The target is an archease domain-containing protein from the Terrabacteria group.

Target sequence: MPETREILGFEEIEHTADWAYRVWGSNLEELFIRAAQGLYYLAGAKLGEGESIEREIEVRGIDAESLLVATLNELLHLHDQENLAVETLNILLFEPTRMEAKLSLKPVQEWIKDIKAATYHNIAIKPTEEGLEVTLVLDV

Starting antibody Fv, numbered sequentially along each chain: VH: EVKLVESGGGLVKPGGSLKLSCTASGITVRNFRMSWVRQIPEKRLEWVASISTSGDTDYPDSVKGRFTISRDNVRNILYLQMSSLRSEDTALYYCARNRILDYWGQGTLVTVSS VL: DIVMTQAAFSNPVTLGTSASISCRSTKSIDESNKKSSLYWYLQKPGQSPQLLIYQITKRNSGVPDRFSSSGSGTDFTLRISRVEAEDVGVYYCAQRNFDTLTFGGGTKLEIK

Folding the sequences together gives this model.
């Protein structure tokens, strides 16, 4: 499944005590979108048939890593509080210390594995030959 | 369907006050950054106020201290309170959604004249 | 103060041909800066403005791919391939700088 993994832009990291996944993309925007997709994949999330709801999130941080963690935790919060998950994420403003995105949200039909939070554990967005990558550690 | 409808415009004398409303349907105003933009007749557009999802506000120097953007999350209404009005404030006032202004209302006309 | 300059009128164009609309800023828009960006809006006759392009080159949802935008620094161009009658109106550029937004004077597109 190397070609499928490469297209997705994320993979679960096995053989560790922590629940973690690696994400890669050509730029920060793609990295954030793929990180959100990976989060839902690990949760076993499936979107329902309901009407799409548009909403914005605004996250702040001290660097790109903290913006990413804040973004993922906002997505977890949307599921926990309102049973909503992201169908599309469209970034409208992306600065070093703040990010704004327009979300298209759907009701969640399935959510198999609980995720308490995305953590800051050893988080570092690293350059690669083809763009950027990061490893995200989840608190379960 | 998203719909933004401005109201509250009218004729007012210099130094007067006026409060504009933007009634929203199809969206919840609190969930978006919202802005007011005015258009001087047959001329340029000018941004005059924004309010973020967290309630932070921004204004250009031309209206700072005279205009206040606010919202009523229960009624789902965006407001622009204008005071110390001047003739150069005469314009069609639009409310618009988010940072990139991807939805606009039809506008409400404010005329400041003696 | 930021000033966005546009010619008030484009040359009239024949339906089906290409048009270009220029926008110039007194303050450089640098993509690496990330603190500024450029947007394009169309105001059709009798209507409110509508978003065409944001972040210099990204088309808003529903905007045909015959609209494209390019440029860097202080000079930007909106290009319309295969101009249609519905494209008539006034085109505005706007610079976002931090939390402020500054519009150009608008360029009216006319059909021959």
């Amino acid at each position: 499944m190397p070609e499928t993994r490469e297209i997705l832009g994320f993979e679960e990291i096995e053989h560790t005590a922590d629940w973690a996944y690696r994400v890669w993309g050509s730029n920060l925007e793609e990295l954030f979108i793929r990180a959100a997709q990976g989060l839902y994949y690990l949760a076993g999330a499936k979107l329902g048939e309901g009407e799409s709801i548009e909403r914005e999130i605004e996250v702040r941080g001290i660097d790109a890593e903290s913006l990413l963690v804040a973004t993922l935790n906002e997505l977890l919060h949307l599921h926990d509080q309102e049973n909503l998950a992201v169908e599309t994420l469209n970034i409208l403003l992306f600065e070093p210390t703040r990010m704004e995105a327009k979300l298209s949200l759907k009701p969640v039909q399935e959510w198999i594995k609980d995720i308490k939070a995305a953590t800051y554990h050893n988080i570092a967005i690293k350059p690669t030959e083809e763009g950027l990558e990061v490893t995200l550690v989840l608190d379960v | 369907e998203v719909k933004l409808v401005e109201s509250g415009g009218g004729l007012v004398k210099p130094g007067g006050s006026l409060k504009l409303s933007c009634t929203a349907s199809g969206i919840t105003v609190r969930n978006f950054r919202m802005s007011w933009v005015r258009q001087i007749p047959e001329k340029r557009l000018e941004w005059v106020a924004s309010i973020s999802t967290s309630g932070d506000t921004d204004y250009p120097d031309s209206v700072k201290g005279r205009f206040t953007i606010s919202r009523d999350n229960v009624r789902n209404i965006l407001y622009l309170q204008m005071s110390s009005l001047r003739s150069e404030d005469t314009a069609l006032y639009y409310c618009a959604r988010n940072r990139i202004l991807d939805y606009w209302g039809q506008g409400t006309l404010v005329t400041v004249s003696s | 103060d930021i000033v966005m300059t546009q010619a008030a009128f484009s040359n009239p164009v024949t339906l089906g041909t290409s048009a270009s609309i220029s926008c110039r800023s007194t303050k450089s828009i640098d993509e690496s800066n990330k603190k500024s960006s450029l947007y394009w809006y169309l105001q059709k006759p009798g209507q409110s403005p509508q978003l065409l392009i944001y972040q210099i080159t990204k088309r808003n949802s529903g905007v045909p791919d015959r609209f494209s935008s390019s440029g860097s620094g202080t000079d930007f161009t909106l290009r319309i391939s295969r101009v249609e009658a519905e494209d008539v109106g006034v085109y505005y550029c706007a610079q976002r700088n931090f939390d402020t937004l500054t519009f150009g004077g608008g360029t009216k597109l006319e059909i021959k």

None of these binders has been made or assayed, and all structures and effects on binding are predictions.

## Mutant 1

The replacement is N to F at heavy-chain position 31, in CDR-H1. N31 rests against target R55 and forms a backbone-to-backbone hydrogen bond with target E56. Carrying F31, the modelled complex appears more stable than the starting one, so this mutant becomes the template, the design on which further replacements are made.

F31 keeps both contacts, and its ring may cover the long R55 side chain better than a small amide does. Nearby, the hydrogen bond to target E58 passes from heavy-chain T53 to S54, so the gain may not be purely local.

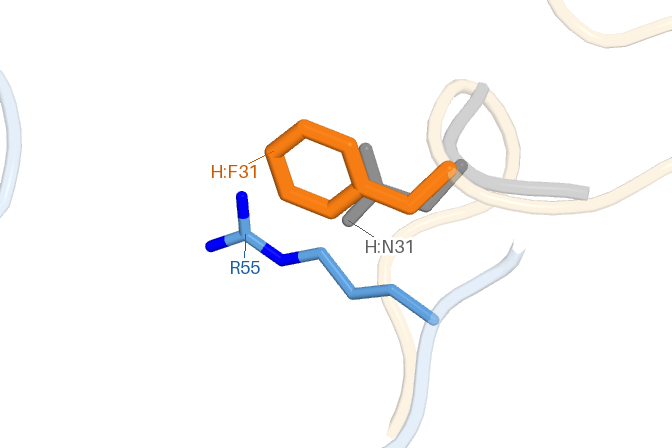
Heavy-chain N to F at position 31 beside target R55, with the old side chain gray, the new one orange and target residues blue. In every panel, a dashed line is a polar contact in that particular model; some don't hold up in repeat predictions, and the text doesn't count them.

## Mutant 2

Heavy-chain position 53, in CDR-H2, goes from T to V. In the template, T53 only grazes target E56 and E58. The replacement appears to have essentially no effect on predicted binding, and the template stays.

V53 lies against target E56, while heavy-chain S52 picks up a hydrogen bond to E58. Valine has nearly the shape of threonine, which suggests the hydroxyl is dispensable here.

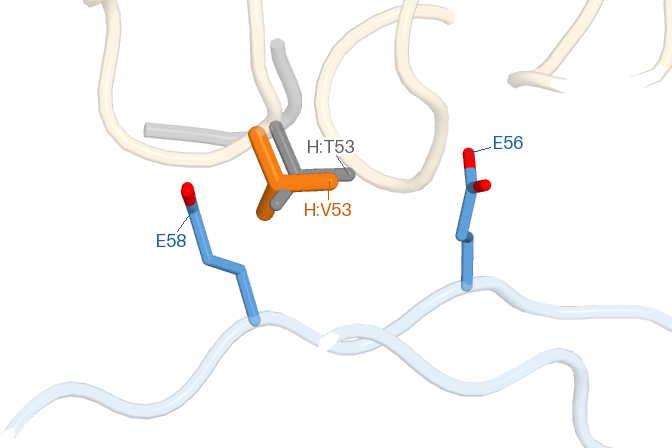
Heavy-chain T to V at position 53, with target E56 and E58.

## Mutant 3

This mutant combines T to W at heavy-chain position 53 with R to E at heavy-chain position 99, in CDR-H3. T53 sits lightly by target E56 and E58. R99 forms a salt bridge with target E100, hydrogen-bonds to E56 through the backbone and leans on L92, close to the like-charged target R98. With these replacements, predicted affinity falls sharply.

No reliable bound arrangement emerges. Tryptophan may be too bulky, and glutamate could repel target E100, but the two effects cannot be separated.

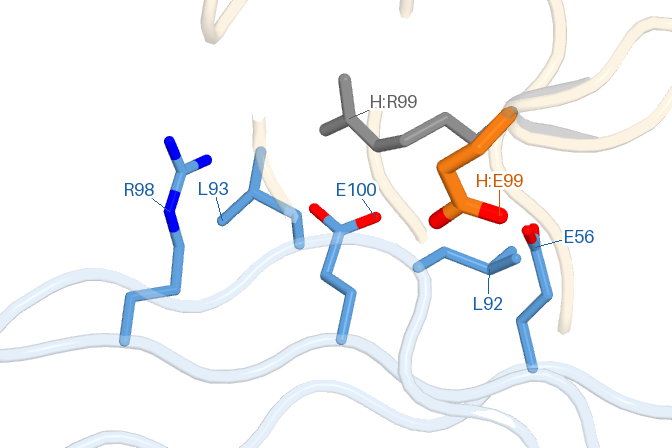
Heavy-chain R to E at position 99, laid onto the template's pose, with target E56, L92, L93, R98 and E100.

## Mutant 4

The replacements are R to E at heavy-chain position 97 and Y to Q at light-chain framework position 54. R97 brushes target E54, and Y54 just reaches target N90 and K102. Introducing the pair greatly lowers predicted affinity.

The binder's placement on the target is uncertain. A new acid near target E54 could be unfavorable, as could the loss of the tyrosine ring.

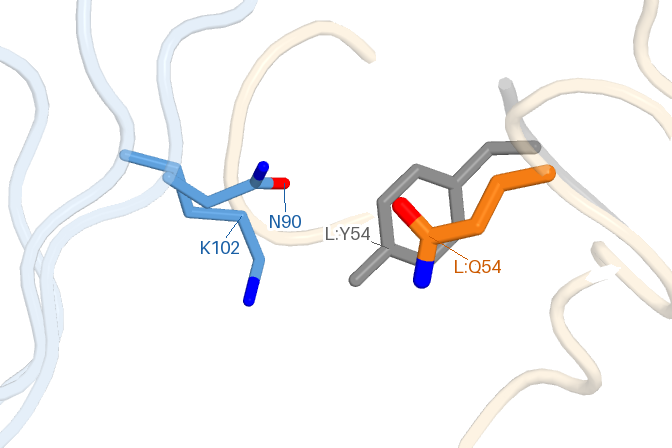
Light-chain Y to Q at position 54, laid onto the template's pose, with target N90 and K102.

## Mutant 5

Heavy-chain position 99 alone changes from R to Y. The arginine pairs with target E100 and contacts E56 and L92. Edited this way, the binder is expected to bind less strongly.

Y99 keeps the backbone hydrogen bond to target E56 and lies across L92, L93 and E100, but cannot form a salt bridge. Heavy-chain R33 now pairs with target E58 and E100, while light-chain K34 loses its backbone bond to target F94. The added packing apparently does not make up for the charge at position 99.

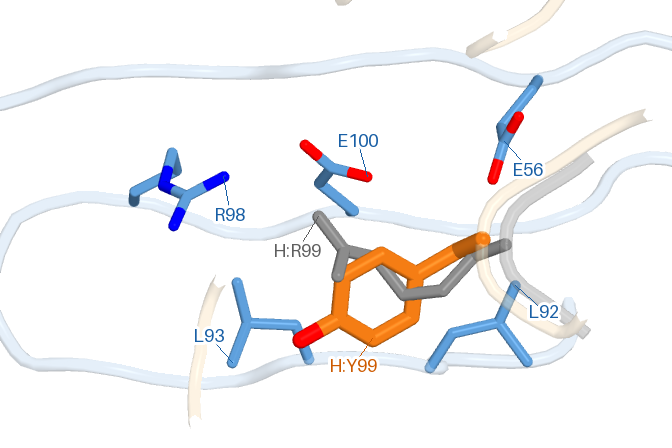
Heavy-chain R to Y at position 99, with target E56, L92, L93, R98 and E100.

## Mutant 6

The only replacement is Y to I at light-chain position 54, where the tyrosine has marginal contact with target N90 and K102. Carrying I54, the complex is predicted to be far less stable than the template.

No dependable pose is found, and the tyrosine's slight contacts do not explain so large an effect. Its ring may support the neighboring binding loops in a way a branched aliphatic side chain cannot.

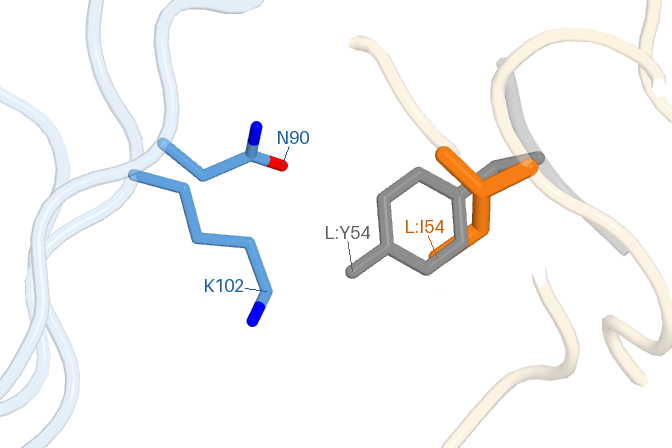
Light-chain Y to I at position 54, laid onto the template's pose, with target N90 and K102.

## Mutant 7

Here S to D at heavy-chain position 54, in CDR-H2, accompanies Y to T at light-chain position 54. The serine hydrogen-bonds to target E58, and the tyrosine skims target N90 and K102. The pair appears to impair predicted binding severely.

Heavy-chain D54 puts a negative charge beside target E58, and light-chain T54 has no lasting contact with the target. Repulsion may contribute, although mutant 6 suggests that losing the tyrosine could be enough.

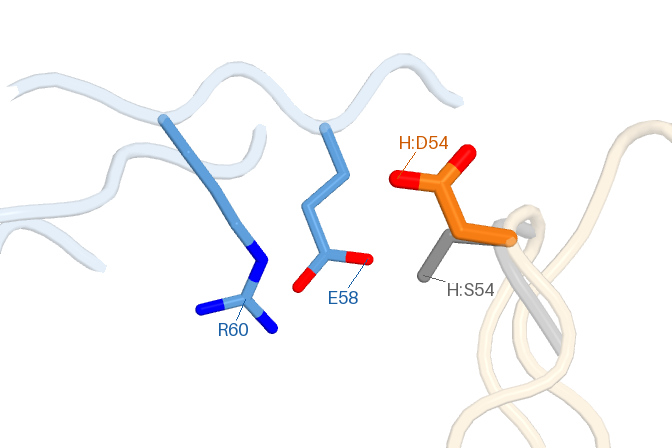
Heavy-chain S to D at position 54, with target E58 and R60.

## Mutant 8

The replacements are N to H at heavy-chain position 98 and D to S at light-chain position 99, in CDR-L3. N98 rests on target E56, and D99 forms a salt bridge with target R98 near target E100. With both changes, computed affinity drops steeply.

Heavy-chain H98 makes no consistent target contact, and light-chain S99 hardly reaches target R98. Heavy-chain R99 also loses its backbone bond to target E56. Either the missing salt bridge or a disturbed CDR-H3 could be responsible.

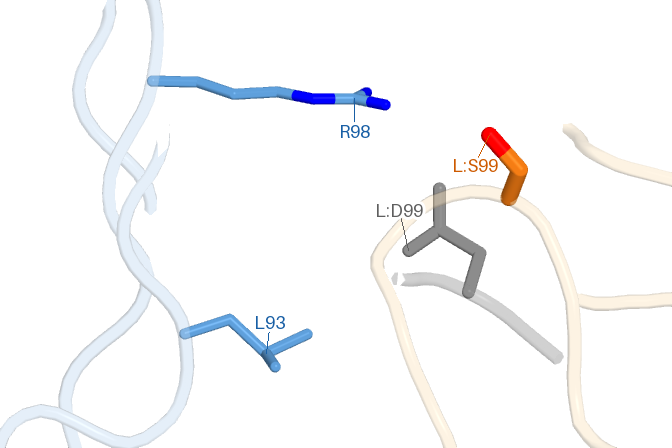
Light-chain D to S at position 99, with target L93 and R98.

## Mutant 9

Two heavy-chain positions change, S to D at position 54 and I to T at position 100. S54 hydrogen-bonds to target E58, while I100 sits against target L92 and K102. Introducing these replacements lowers predicted affinity by a wide margin.

D54 now forms a salt bridge with target R60, and T100 hydrogen-bonds to target E56 while still touching L92. However, heavy-chain F31 loses its hold on target R55 and E56, and F32 leaves target E54. The binder seems to shift, gaining polar contacts at the cost of its CDR-H1 grip.

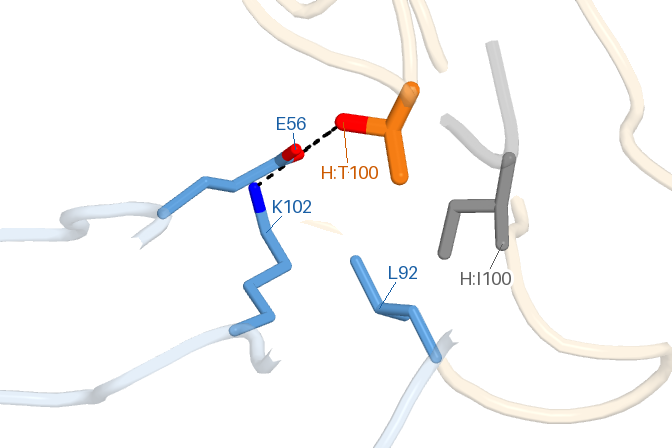
Heavy-chain I to T at position 100, with target E56, L92 and K102.

## Mutant 10

This mutant has R to Q at heavy-chain position 33 and F to Y at light-chain position 98. R33 makes a backbone hydrogen bond to target E56 and lies near target R98, while F98 rests on target E95. So edited, the binder is expected to bind much less strongly.

Both new residues keep the direct contacts, but light-chain K34 and R96 lose their hydrogen bonds to the target backbone at F94 and L92. Removing a positive charge from this glutamate-rich area may matter, though the added hydroxyl cannot be ruled out.

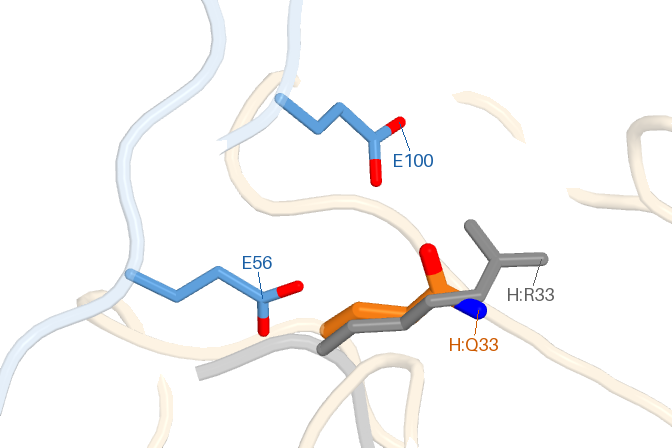
Heavy-chain R to Q at position 33, with target E56 and E100.

## Mutant 11

The replacements are R to E at heavy-chain position 99 and R to I at light-chain position 96. R99 pairs with target E100, while R96 hydrogen-bonds to the backbone of target L92 and lies against L93. Carrying both, the modelled complex appears much less stable than the template.

Heavy-chain E99 keeps the backbone bond to target E56 and packs against L92 and L93, but faces E100 with the same charge. Light-chain I96 has no steady hold on the target. Repulsion and the lost hydrogen bond probably both contribute.

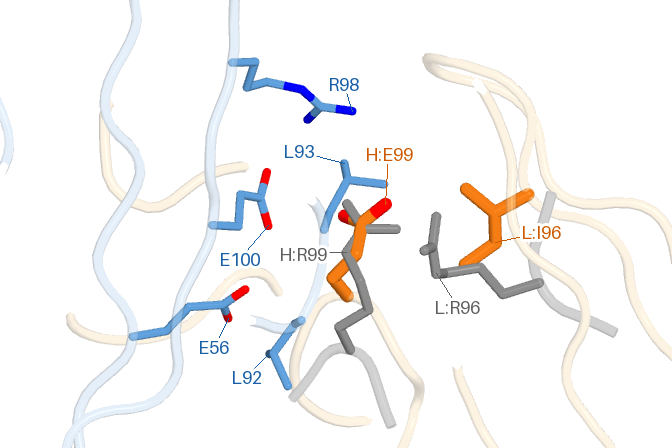
Heavy-chain R to E at position 99 and light-chain R to I at position 96, with target E56, L92, L93, R98 and E100.

## Mutant 12

In the heavy chain, R to H at position 33 joins R to Y at position 99. Both arginines make backbone hydrogen bonds to target E56, and R99 also pairs with target E100. The combination appears to weaken predicted binding greatly.

The bonds to E56 survive and Y99 covers target L92 and L93, but neither new residue pairs with E100. The loss exceeds that of Y99 alone, suggesting that R33 partly compensates in mutant 5 and that a mostly neutral histidine cannot.

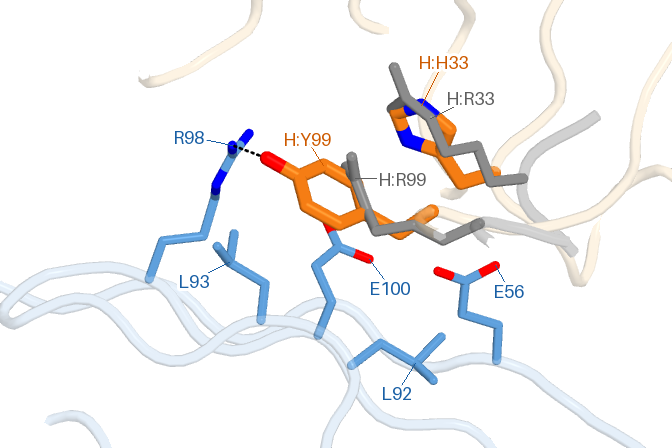
Heavy-chain R to H at position 33 and R to Y at position 99, with target E56, L92, L93, R98 and E100.

## Mutant 13

Heavy-chain position 99 goes from R to H, at the residue that contacts target E56, L92 and E100. With this replacement, predicted affinity falls.

H99 hydrogen-bonds to target E100 but gives up E56 and L92, and heavy-chain R33 again pairs with E100. Taken with the tyrosine and glutamate mutants, this suggests that position 99 needs a long, positively charged side chain.

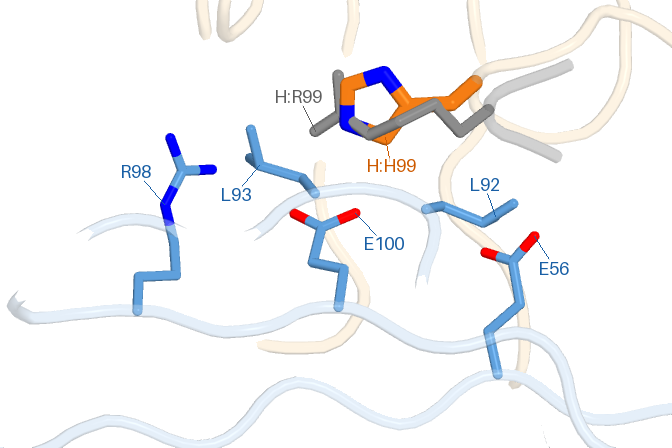
Heavy-chain R to H at position 99, with target E56, L92, L93, R98 and E100.

## Mutant 14

Both replacements are in heavy-chain CDR-H2, S to L at position 54 and D to Y at position 58. S54 hydrogen-bonds to target E58, and D58 has no regular contact with the target. Introducing the pair raises predicted affinity, and this mutant becomes the template, with F31 retained.

L54 lies against target E58 and R60, Y58 hydrogen-bonds to target R98, and heavy-chain R33 gains a salt bridge with target E100. Leucine may cover the nonpolar stems of the charged side chains, while tyrosine likely spans a gap that aspartate cannot. Neither is tried alone, so the gain belongs to the pair.

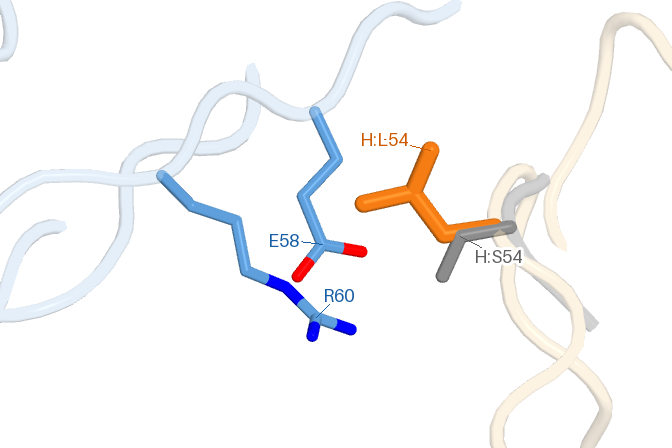
Heavy-chain S to L at position 54, with target E58 and R60.

## Mutant 15

Light-chain position 99 changes from D to M. The aspartate forms a salt bridge with target R98, although it also sits near the acidic target E100. Edited this way, the binder is expected to bind less strongly than the template.

M99 only packs against target R98, and the hydrogen bond to the target L92 backbone passes from light-chain R96 to heavy-chain R99. Consistent with mutant 8, the salt bridge seems worth more than relief from the nearby like charge.

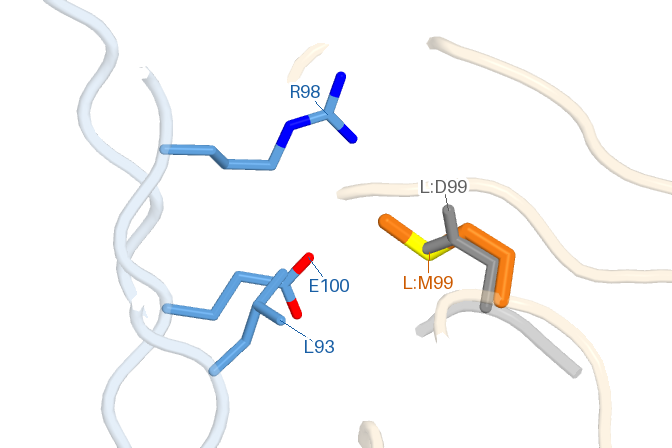
Light-chain D to M at position 99, with target L93, R98 and E100.

## Mutant 16

The light chain takes K to F at position 34, in CDR-L1, and Y to L at position 54. K34 pairs with target E29, lies along I91, L93 and F94, and bonds backbone to backbone with F94. Y54 only grazes target N90 and K102. Carrying these replacements, the complex is predicted to be far less stable than the template.

F34 preserves the packing and backbone bond but not the salt bridge. Light-chain L54 makes no persistent target contact, and neighboring Q55 loses its hydrogen bond to target N90. Every mutant lacking the tyrosine fares far worse, so the effect of F34 itself is unclear.

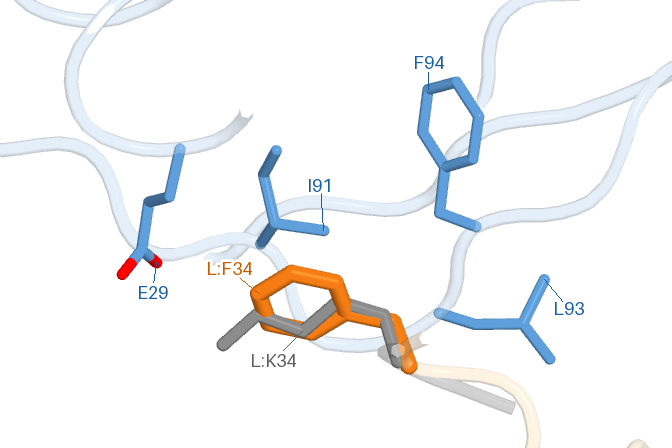
Light-chain K to F at position 34, with target E29, I91, L93 and F94.

## What the predictions favor

The best design is mutant 14, with heavy-chain N to F at position 31, S to L at position 54 and D to Y at position 58. Its interface is confidently modelled, and it is predicted to bind far better than the starting antibody.

Final sequence: VH: EVKLVESGGGLVKPGGSLKLSCTASGITVRFFRMSWVRQIPEKRLEWVASISTLGDTYYPDSVKGRFTISRDNVRNILYLQMSSLRSEDTALYYCARNRILDYWGQGTLVTVSS VL: DIVMTQAAFSNPVTLGTSASISCRSTKSIDESNKKSSLYWYLQKPGQSPQLLIYQITKRNSGVPDRFSSSGSGTDFTLRISRVEAEDVGVYYCAQRNFDTLTFGGGTKLEIK

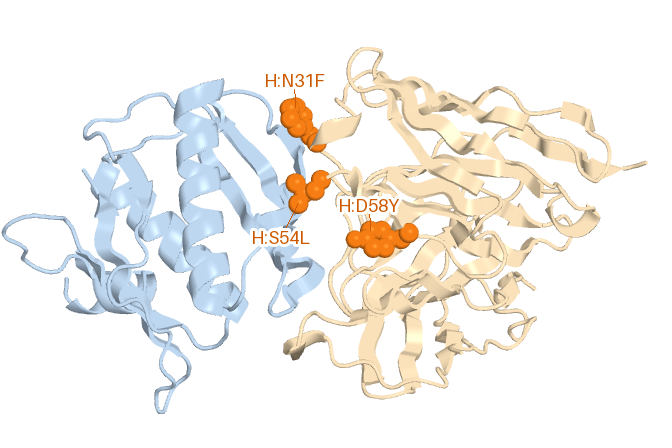
The whole final complex, with the target pale blue, the binder pale orange and the side chains that differ from the start as orange spheres.

The predictions favor a binder that grips exposed target strands through backbone hydrogen bonds, packing and matched charges. Along target E54 to R60, they favor an aromatic residue at heavy-chain position 31 and a nonpolar leucine at 54, the latter together with a tyrosine at 58 that reaches target R98. Heavy-chain position 53 accepts a small branched residue, polar or not.

Around target R98 and E100, the preferred charges are arginine at heavy-chain position 99, probably also at 33, and aspartate at light-chain position 99. Heavy-chain I100 and light-chain K34 and R96 hold the stretch from target I91 to F94 and seem worth keeping, although each is changed only alongside another replacement.

The predictions argue against replacing light-chain Y54, however lightly it touches the target, and against trading the central salt bridges for packing. Acids at heavy-chain positions 54, 97 and 99, which face target glutamates, appear only in double mutants that fare far worse and are probably best avoided.